User: A loop at this site holds the target's only tryptophan, near a mix of hydrophobic and charged helical residues. The target is a DinB-like domain-containing protein from a Vulcanimicrobiota bacterium: MSAARARARRYGLRVVFADLGDWAACELLAEYDARNREIRVNRRVAGSLRGTELRRFVDLAVAHELYHHREAIGEVRRLEKRSEREAAADAFALTVVALQ

The starting binder is a nanobody, numbered sequentially rather than by an antibody scheme: QVQLVESGGGLVQAGGSLRLSCAASRRTEFLNAIAWFRQAPGKEREFVAKIRLLGGGTTYGDSVKGRFTISRDKGKNTVYLQMDSLKPEDTAVYYCAARRLFYKRPGENGYDYWGQGTQVTVSS

Co-folded model of the target and the binder:
């Protein structure tokens, strides 16, 4: 099990694959659902990948959305601007994946 | 901060070809996708093509499918748009844009970094 998925499990989050839609210019890659304690990875994107690339995508997606859970439970400070929050989540995800 | 620089635009006869380049100035590991958009005078900006940096998956706008090909040179942090069978309707300023790893908004608003654009003119 990857470090990202193991971390999500320790927080009590499920990782599931779901169809999150498909748009030409931009599609949702993953999302965090605080109510259902769930990280949803877009099955359409995952289904287009294999092997190492699939593992990397899933790990980055899970780590990114886990960061949003950490914001929701007050473990990290929630920055004012949405763009800043997303950049912090990306930075966290890259750090988690690099440590594997 | 990523800077995107387009090149390769110009004047070409209908039926001709051009290849646009988009060079990223810095690290691309925090980018998910690079895309081309275009804008003709008096019209809204239109999605042309996208390449996802992980896996290399490509998506095309309906008006360019089968004529345009987006590709990437990993070693040079460069994305290309090969435009074949050009039509006068393809005349526009072409913009390169990049999207952060998981930042999401619909359409062009999902792209945080934009180049200055390169003119493509297709004569009849």
């Amino acid at each position: 099990m990857s470090a990202a998925r193991a971390r999500a499990r320790r927080y009590g989050l499920r990782v599931v694959f779901a169809d999150l839609g498909d748009w030409a210019a931009c599609e949702l890659l993953a999302e965090y659902d605080a109510r259902n304690r769930e990280i949803r990875v877009n099955r359409r994107v995952a289904g287009s990948l294999r092997g190492t690339e699939l593992r990397r995508f899933v790990d980055l997606a899970v780590a990114h959305e886990l960061y949003h859970h950490r914001e929701a439970i007050g473990e990290v400070r929630r920055l004012e601007k949405r763009s800043e929050r997303e950049a912090a989540a990306d930075a966290f995800a890259l750090t988690v994946v690099a440590l594997q | 901060q990523v800077q995107l620089v387009e090149s390769g635009g110009g004047l070409v006869q209908a039926g001709g070809s051009l290849r646009l380049s988009c060079a990223a100035s810095r690290r691309t590991e925090f980018l998910n996708a690079i895309a081309w958009f275009r804008q003709a005078p008096g019209k809204e900006r239109e999605f042309v093509a996208k390449i996802r940096l992980l896996g290399g998956g490509t998506t095309y706008g309906d008006s360019v499918k089968g004529r345009f090909t987006i590709s990437r040179d990993k070693g040079k942090n460069t994305v290309y748009l090969q435009m074949d069978s050009l039509k006068p309707e393809d005349t526009a300023v072409y913009y390169c844009a990049a999207r952060r790893l998981f930042y999401k908004r619909p359409g062009e608003n999902g792209y945080d970094y934009w180049g200055q654009g390169t003119q493509v003119t297709v004569s009849s």

Advisor: All structures and binding changes here are computed, not observed. Each variant is compared with the parent sequence, the best design so far.

User: Binder G55 in CDR2 grazes target L49 and E53. L101 in CDR3 rests on target L60, D90 and L94, its backbone hydrogen-bonding to D90. Does G55R with L101V bind more tightly?

Advisor: No, predicted binding is weaker, with no reliable pose. Valine may fall short of the helices, or arginine may crowd L49.

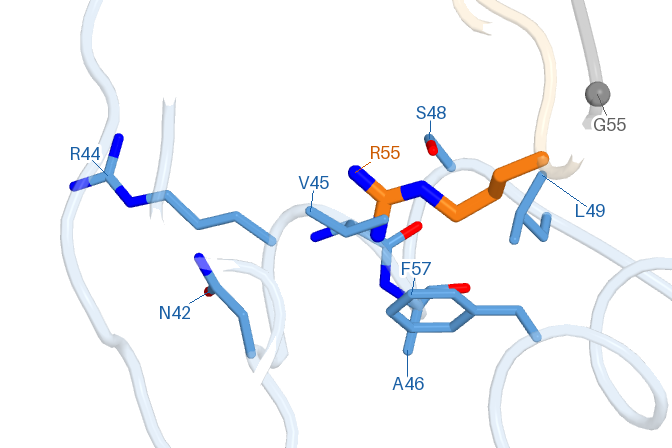
G55R near target V45, L49 and F57, with the old side chain gray, the new one orange and target residues blue. These views use one predicted model apiece and draw its polar contacts as dashes; the text counts only contacts that most of the models share.

User: Binder Y111 in CDR3 hydrogen-bonds to the backbone of target A25. Claim: Y111D is a better binder.

Advisor: Disagree; it is predicted to bind worse, and its placement is uncertain. Aspartate is probably too short to keep that bond.

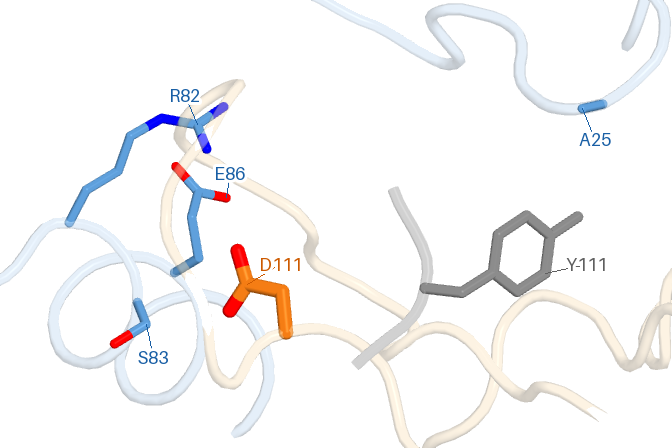
Y111D with target A25, R82 and E86.

User: True or false: L101P, replacing the leucine against target L60, D90 and L94, would outperform the parent sequence.

Advisor: False, it is predicted to underperform, with no convincing pose. Proline lacks a backbone NH to donate and could distort CDR3.

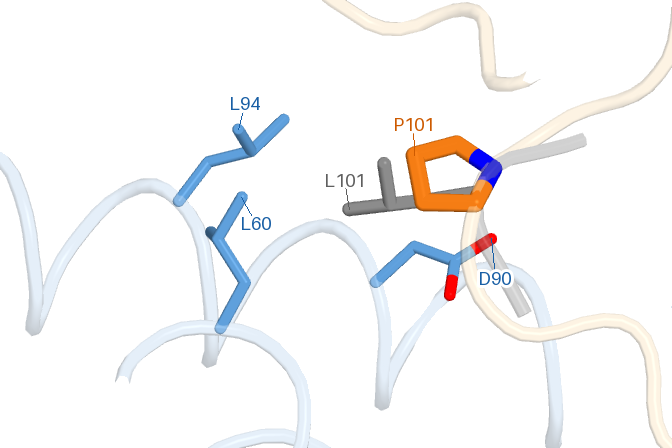
L101P with target L60, D90 and L94.

User: Binder N32 in CDR1 touches target L29, and T59 in CDR2 touches target A24. What is expected from N32L with T59F?

Advisor: Probably diminished binding, and no dependable pose emerges. Phenylalanine may be too bulky beside A24, but neither mutation is isolated.

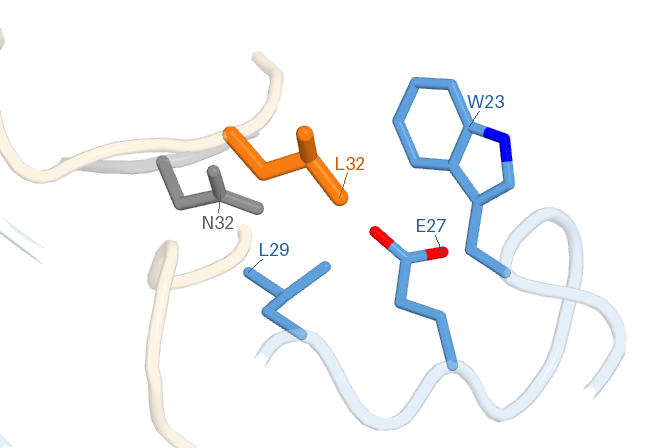
N32L with target W23, E27 and L29.

User: What would L101V with Y111F do, given the leucine's helix contacts and the tyrosine's bond to target A25?

Advisor: Probably weaken binding; the prediction settles on no clear pose. Valine shortens the side chain and phenylalanine lacks the hydroxyl, so either could cost an anchor.

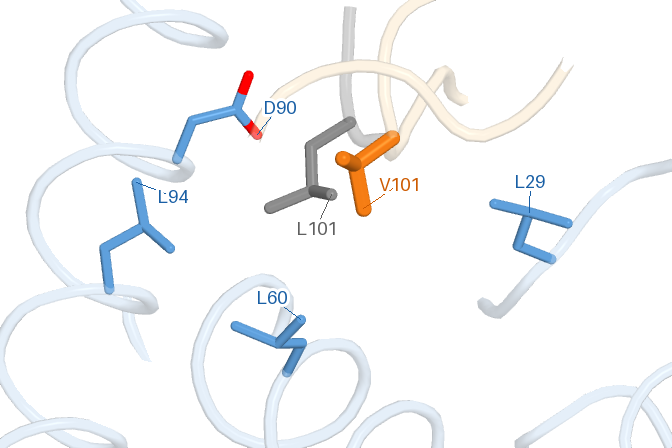
L101V with target L29, L60, D90 and L94.

User: Binder R52 in CDR2 forms a salt bridge with target E27 and leans on target V45. Is R52G likely to be stickier?

Advisor: No, it is predicted to be less sticky, without a trustworthy pose. Glycine presumably forfeits both the charge pairing and the packing.

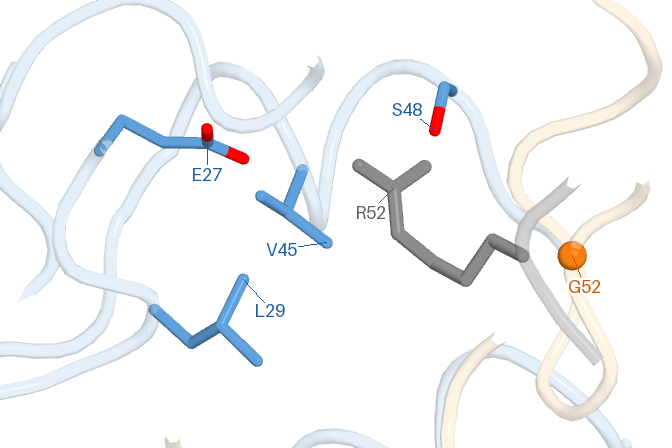
R52G with target E27, V45 and S48.

User: Binder L101 lies on target L60, D90 and L94, and Y103 in CDR3 on target S83 and E86. Does L101F with Y103L bind more tightly?

Advisor: No, predicted binding is essentially unchanged, so the parent sequence stays. F101 keeps only target L60, and L103 just brushes E86. A large hydrophobic residue seems tolerable at 101, though the contacts don't explain the tie.

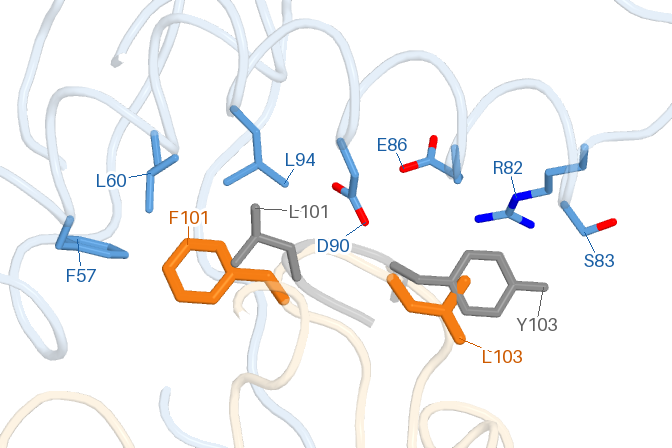
L101F and Y103L with target L60, S83, E86 and D90.

User: Binder F30 in CDR1 skims target D90 and L94, as G55 does target L49 and E53. Claim: F30M with G55L is a better binder.

Advisor: Agree, it is predicted to bind better and becomes the parent sequence. M30 nestles against target L60, D90 and L94, and L55 against target W23 and L49. Both plausibly cover hydrophobic surface better, though their shares are unknown.

The pose also shifts. Binder E29, N32 and R100 pick up target L94, W23 and E86 respectively, while framework F47 and CDR2's K50 lose their contacts around target A24.

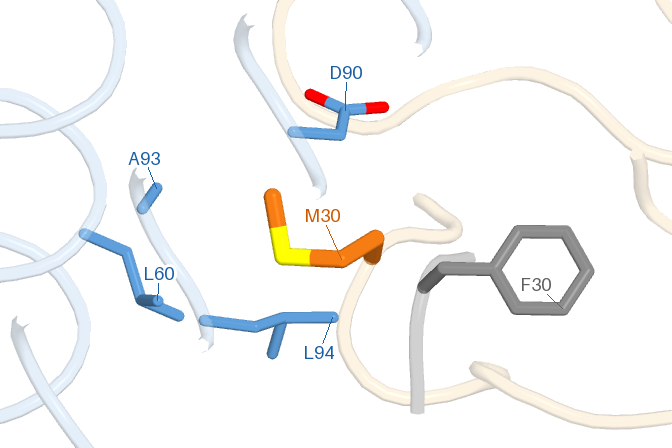
F30M with target L60, D90 and L94.

User: Binder L101 now sits on target L29, and R105 in CDR3 lies against the like-charged target R82. True or false: L101P with R105H would outperform the parent sequence.

Advisor: False, it is predicted to underperform badly, with no credible pose. Proline is the likelier cause, having hurt alone earlier, though histidine may contribute.

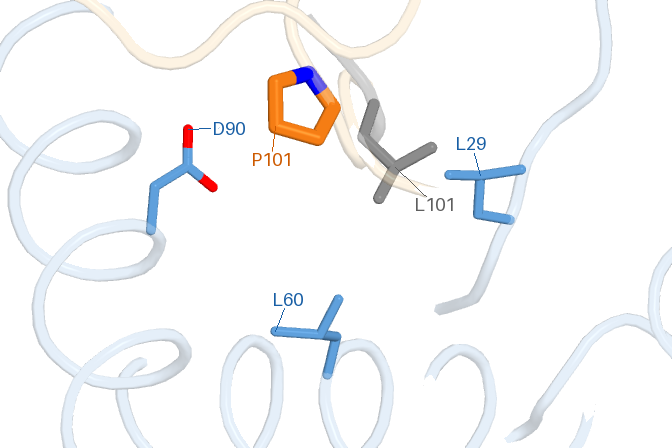
L101P with target L29, L60 and D90.

User: Binder F102 in CDR3 fits among target L29, L60, A61 and H64, while Y103 now has no stable contact. What is expected from F102M with Y103R?

Advisor: Probably diminished binding. M102 loses target L60, and R103 only grazes target L28. Methionine may fill the pocket less fully, and arginine adds positive charge in the vicinity of target R82.

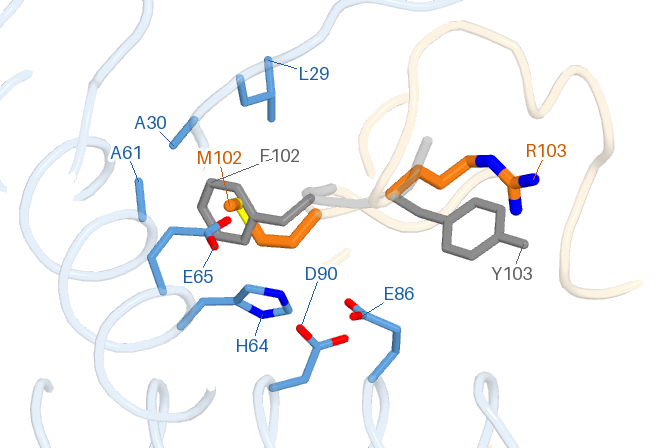
F102M and Y103R with target L29, A61, H64 and E86.

User: Binder R27 in CDR1 lightly touches target L94, and K104 in CDR3 rests on target L28. What would R27Y with K104G do?

Advisor: Probably weaken binding. Y27 settles on L94 and binder Y103 gains a hydrogen bond to target R82, but G104 only skims target C26 and L28. Losing the lysine may outweigh those gains.

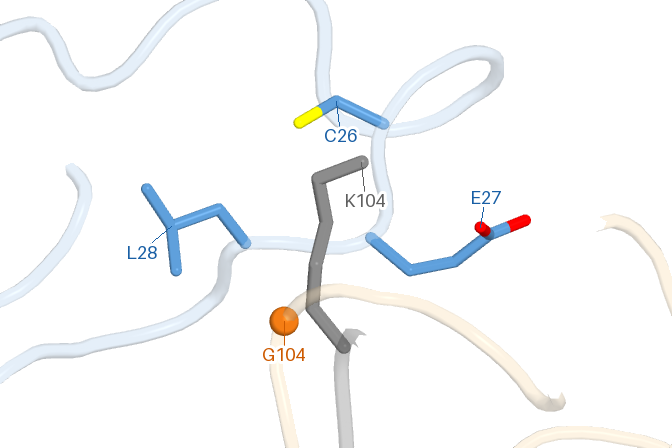
K104G with target C26, E27 and L28.

User: Binder N32 now touches target W23, and Y103 still has no regular partner. Is N32L with Y103E likely to be stickier?

Advisor: Yes, it is predicted to be stickier, and both mutations carry forward. L32 meets target L29, E103 forms a salt bridge with target R82, and binder K104 gains target E31. Hydrophobic and charge matching may both help. The earlier loss with N32L could reflect T59F or the older pose.

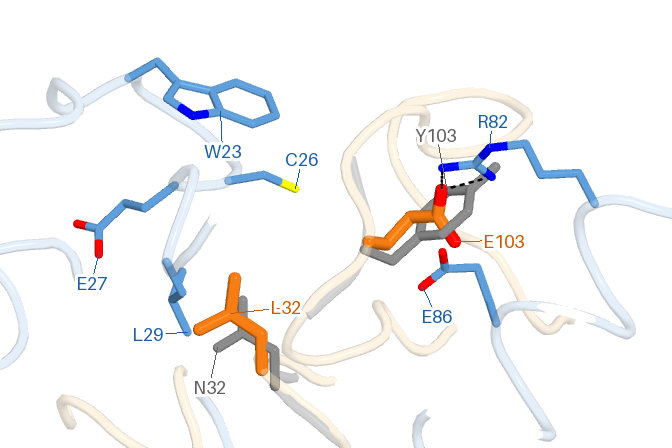
Y103E and N32L with target W23, L29 and R82.

User: Binder L54 in CDR2 contacts target L49 and F57. R100 in CDR3 forms salt bridges with target E86 and D90, also packing and hydrogen-bonding with E86. Does L54P with R100M bind more tightly?

Advisor: No, predicted binding is far weaker, and the pose is unresolved. Proline may bend CDR2, while methionine cannot pair with the acids.

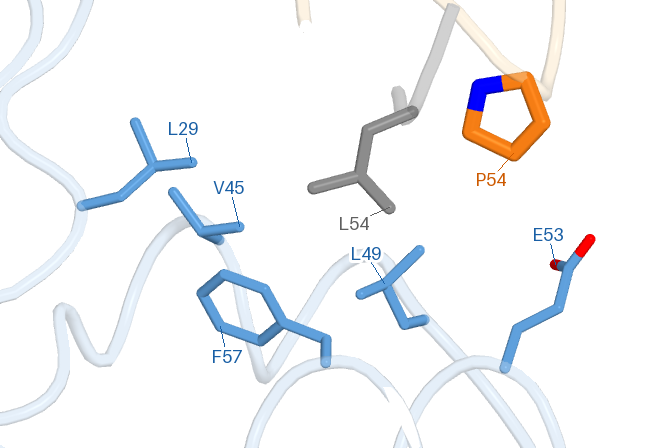
L54P with target V45, L49 and F57.

User: Binder K104 now touches target L28 and E31, hydrogen-bonds to the backbone of target A30 and pairs with target E65. R105 still adjoins target R82. Claim: K104M with R105Q is a better binder.

Advisor: Disagree; it is predicted to bind much worse. M104 keeps only L28, and Q105 stays against R82. Binder L32 loses target L29, though binder E29 gains target R56. The missing lysine amine probably costs more than any relief of repulsion repays.

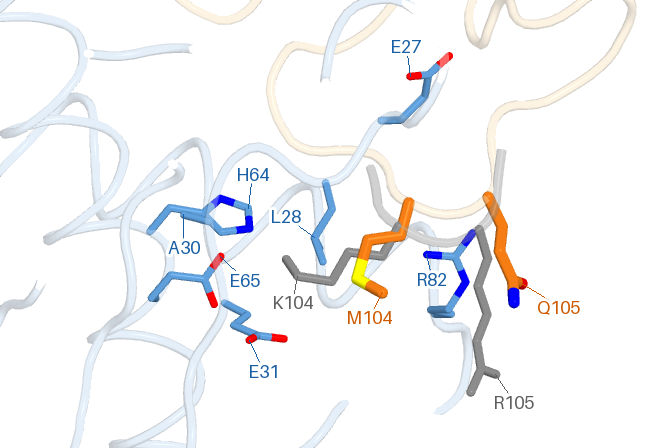
K104M and R105Q with target L28, A30, E65 and R82.

User: True or false: R100G alone, removing the arginine paired with target E86 and D90, would outperform the parent sequence.

Advisor: False, it is predicted to underperform. G100 holds no lasting contact, suggesting that the arginine's reach and charge matter here.

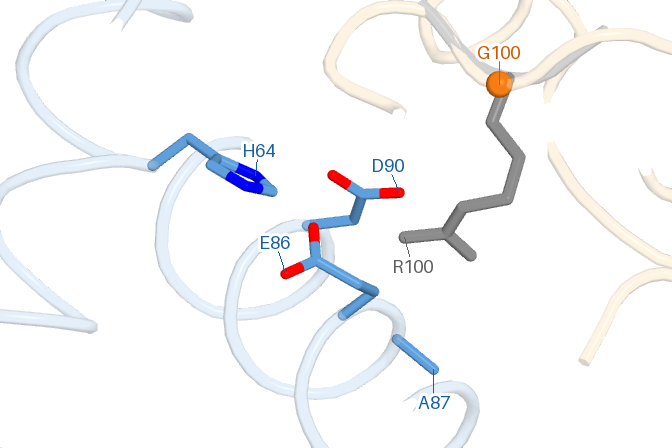
R100G with target E86, A87 and D90.

User: Binder N109 in CDR3 makes no consistent target contact. What is expected from N109E?

Advisor: Probably improved binding, so it is kept. E109 has no steady contact either, but binder D112 gains a salt bridge with target R82. Binder R100 moves its hydrogen bond from the backbone of target E86 to that of S83 and adds target A87. The effect looks indirect, perhaps through loop shape or overall charge.

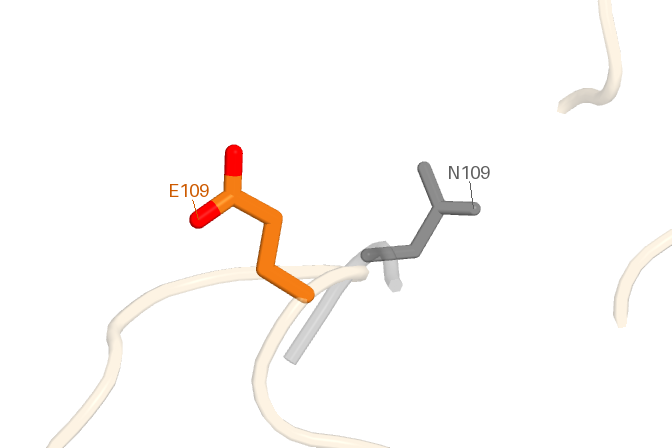
N109E, with the old binder laid onto the new pose and no target residue close enough to draw.

User: Which design comes out best, and what does this target want?

Advisor: The best carries F30M, N32L, G55L, Y103E and N109E, and is predicted to bind far better than the start, with a confidently modelled interface: QVQLVESGGGLVQAGGSLRLSCAASRRTEMLLAIAWFRQAPGKEREFVAKIRLLLGGTTYGDSVKGRFTISRDKGKNTVYLQMDSLKPEDTAVYYCAARRLFEKRPGEEGYDYWGQGTQVTVSS

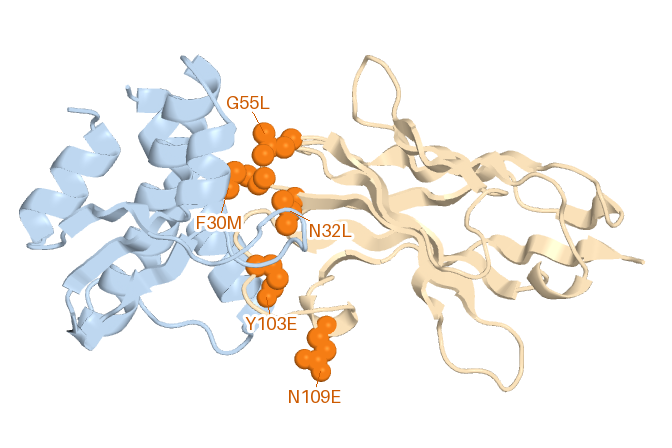
The whole final complex, with the target pale blue, the binder pale orange and side chains that differ from the start as orange spheres.

The predictions favor a hydrophobic center. Binder F102 sits among target L29, F57, L60, A61 and H64, with binder L32 and L101 also on target L29. Binder M30 covers target L60 and L94, L54 meets target F57, and L55 covers target W23 and L49.

Around that center, they favor complementary charges: binder R100 for target D90, K104 for target E65, and E103 and D112 for target R82, helped indirectly by E109. Binder E29 and R99 also pair with target R56 and E27, though neither is tested by mutation.

They disfavor proline at binder 101, glycine at 52 or 100 and, in the starting pose, aspartate at 111. Valine at 101, proline at 54 and replacing F102 or K104 also look unfavorable, but those mutations appear only in pairs, so their individual costs remain uncertain.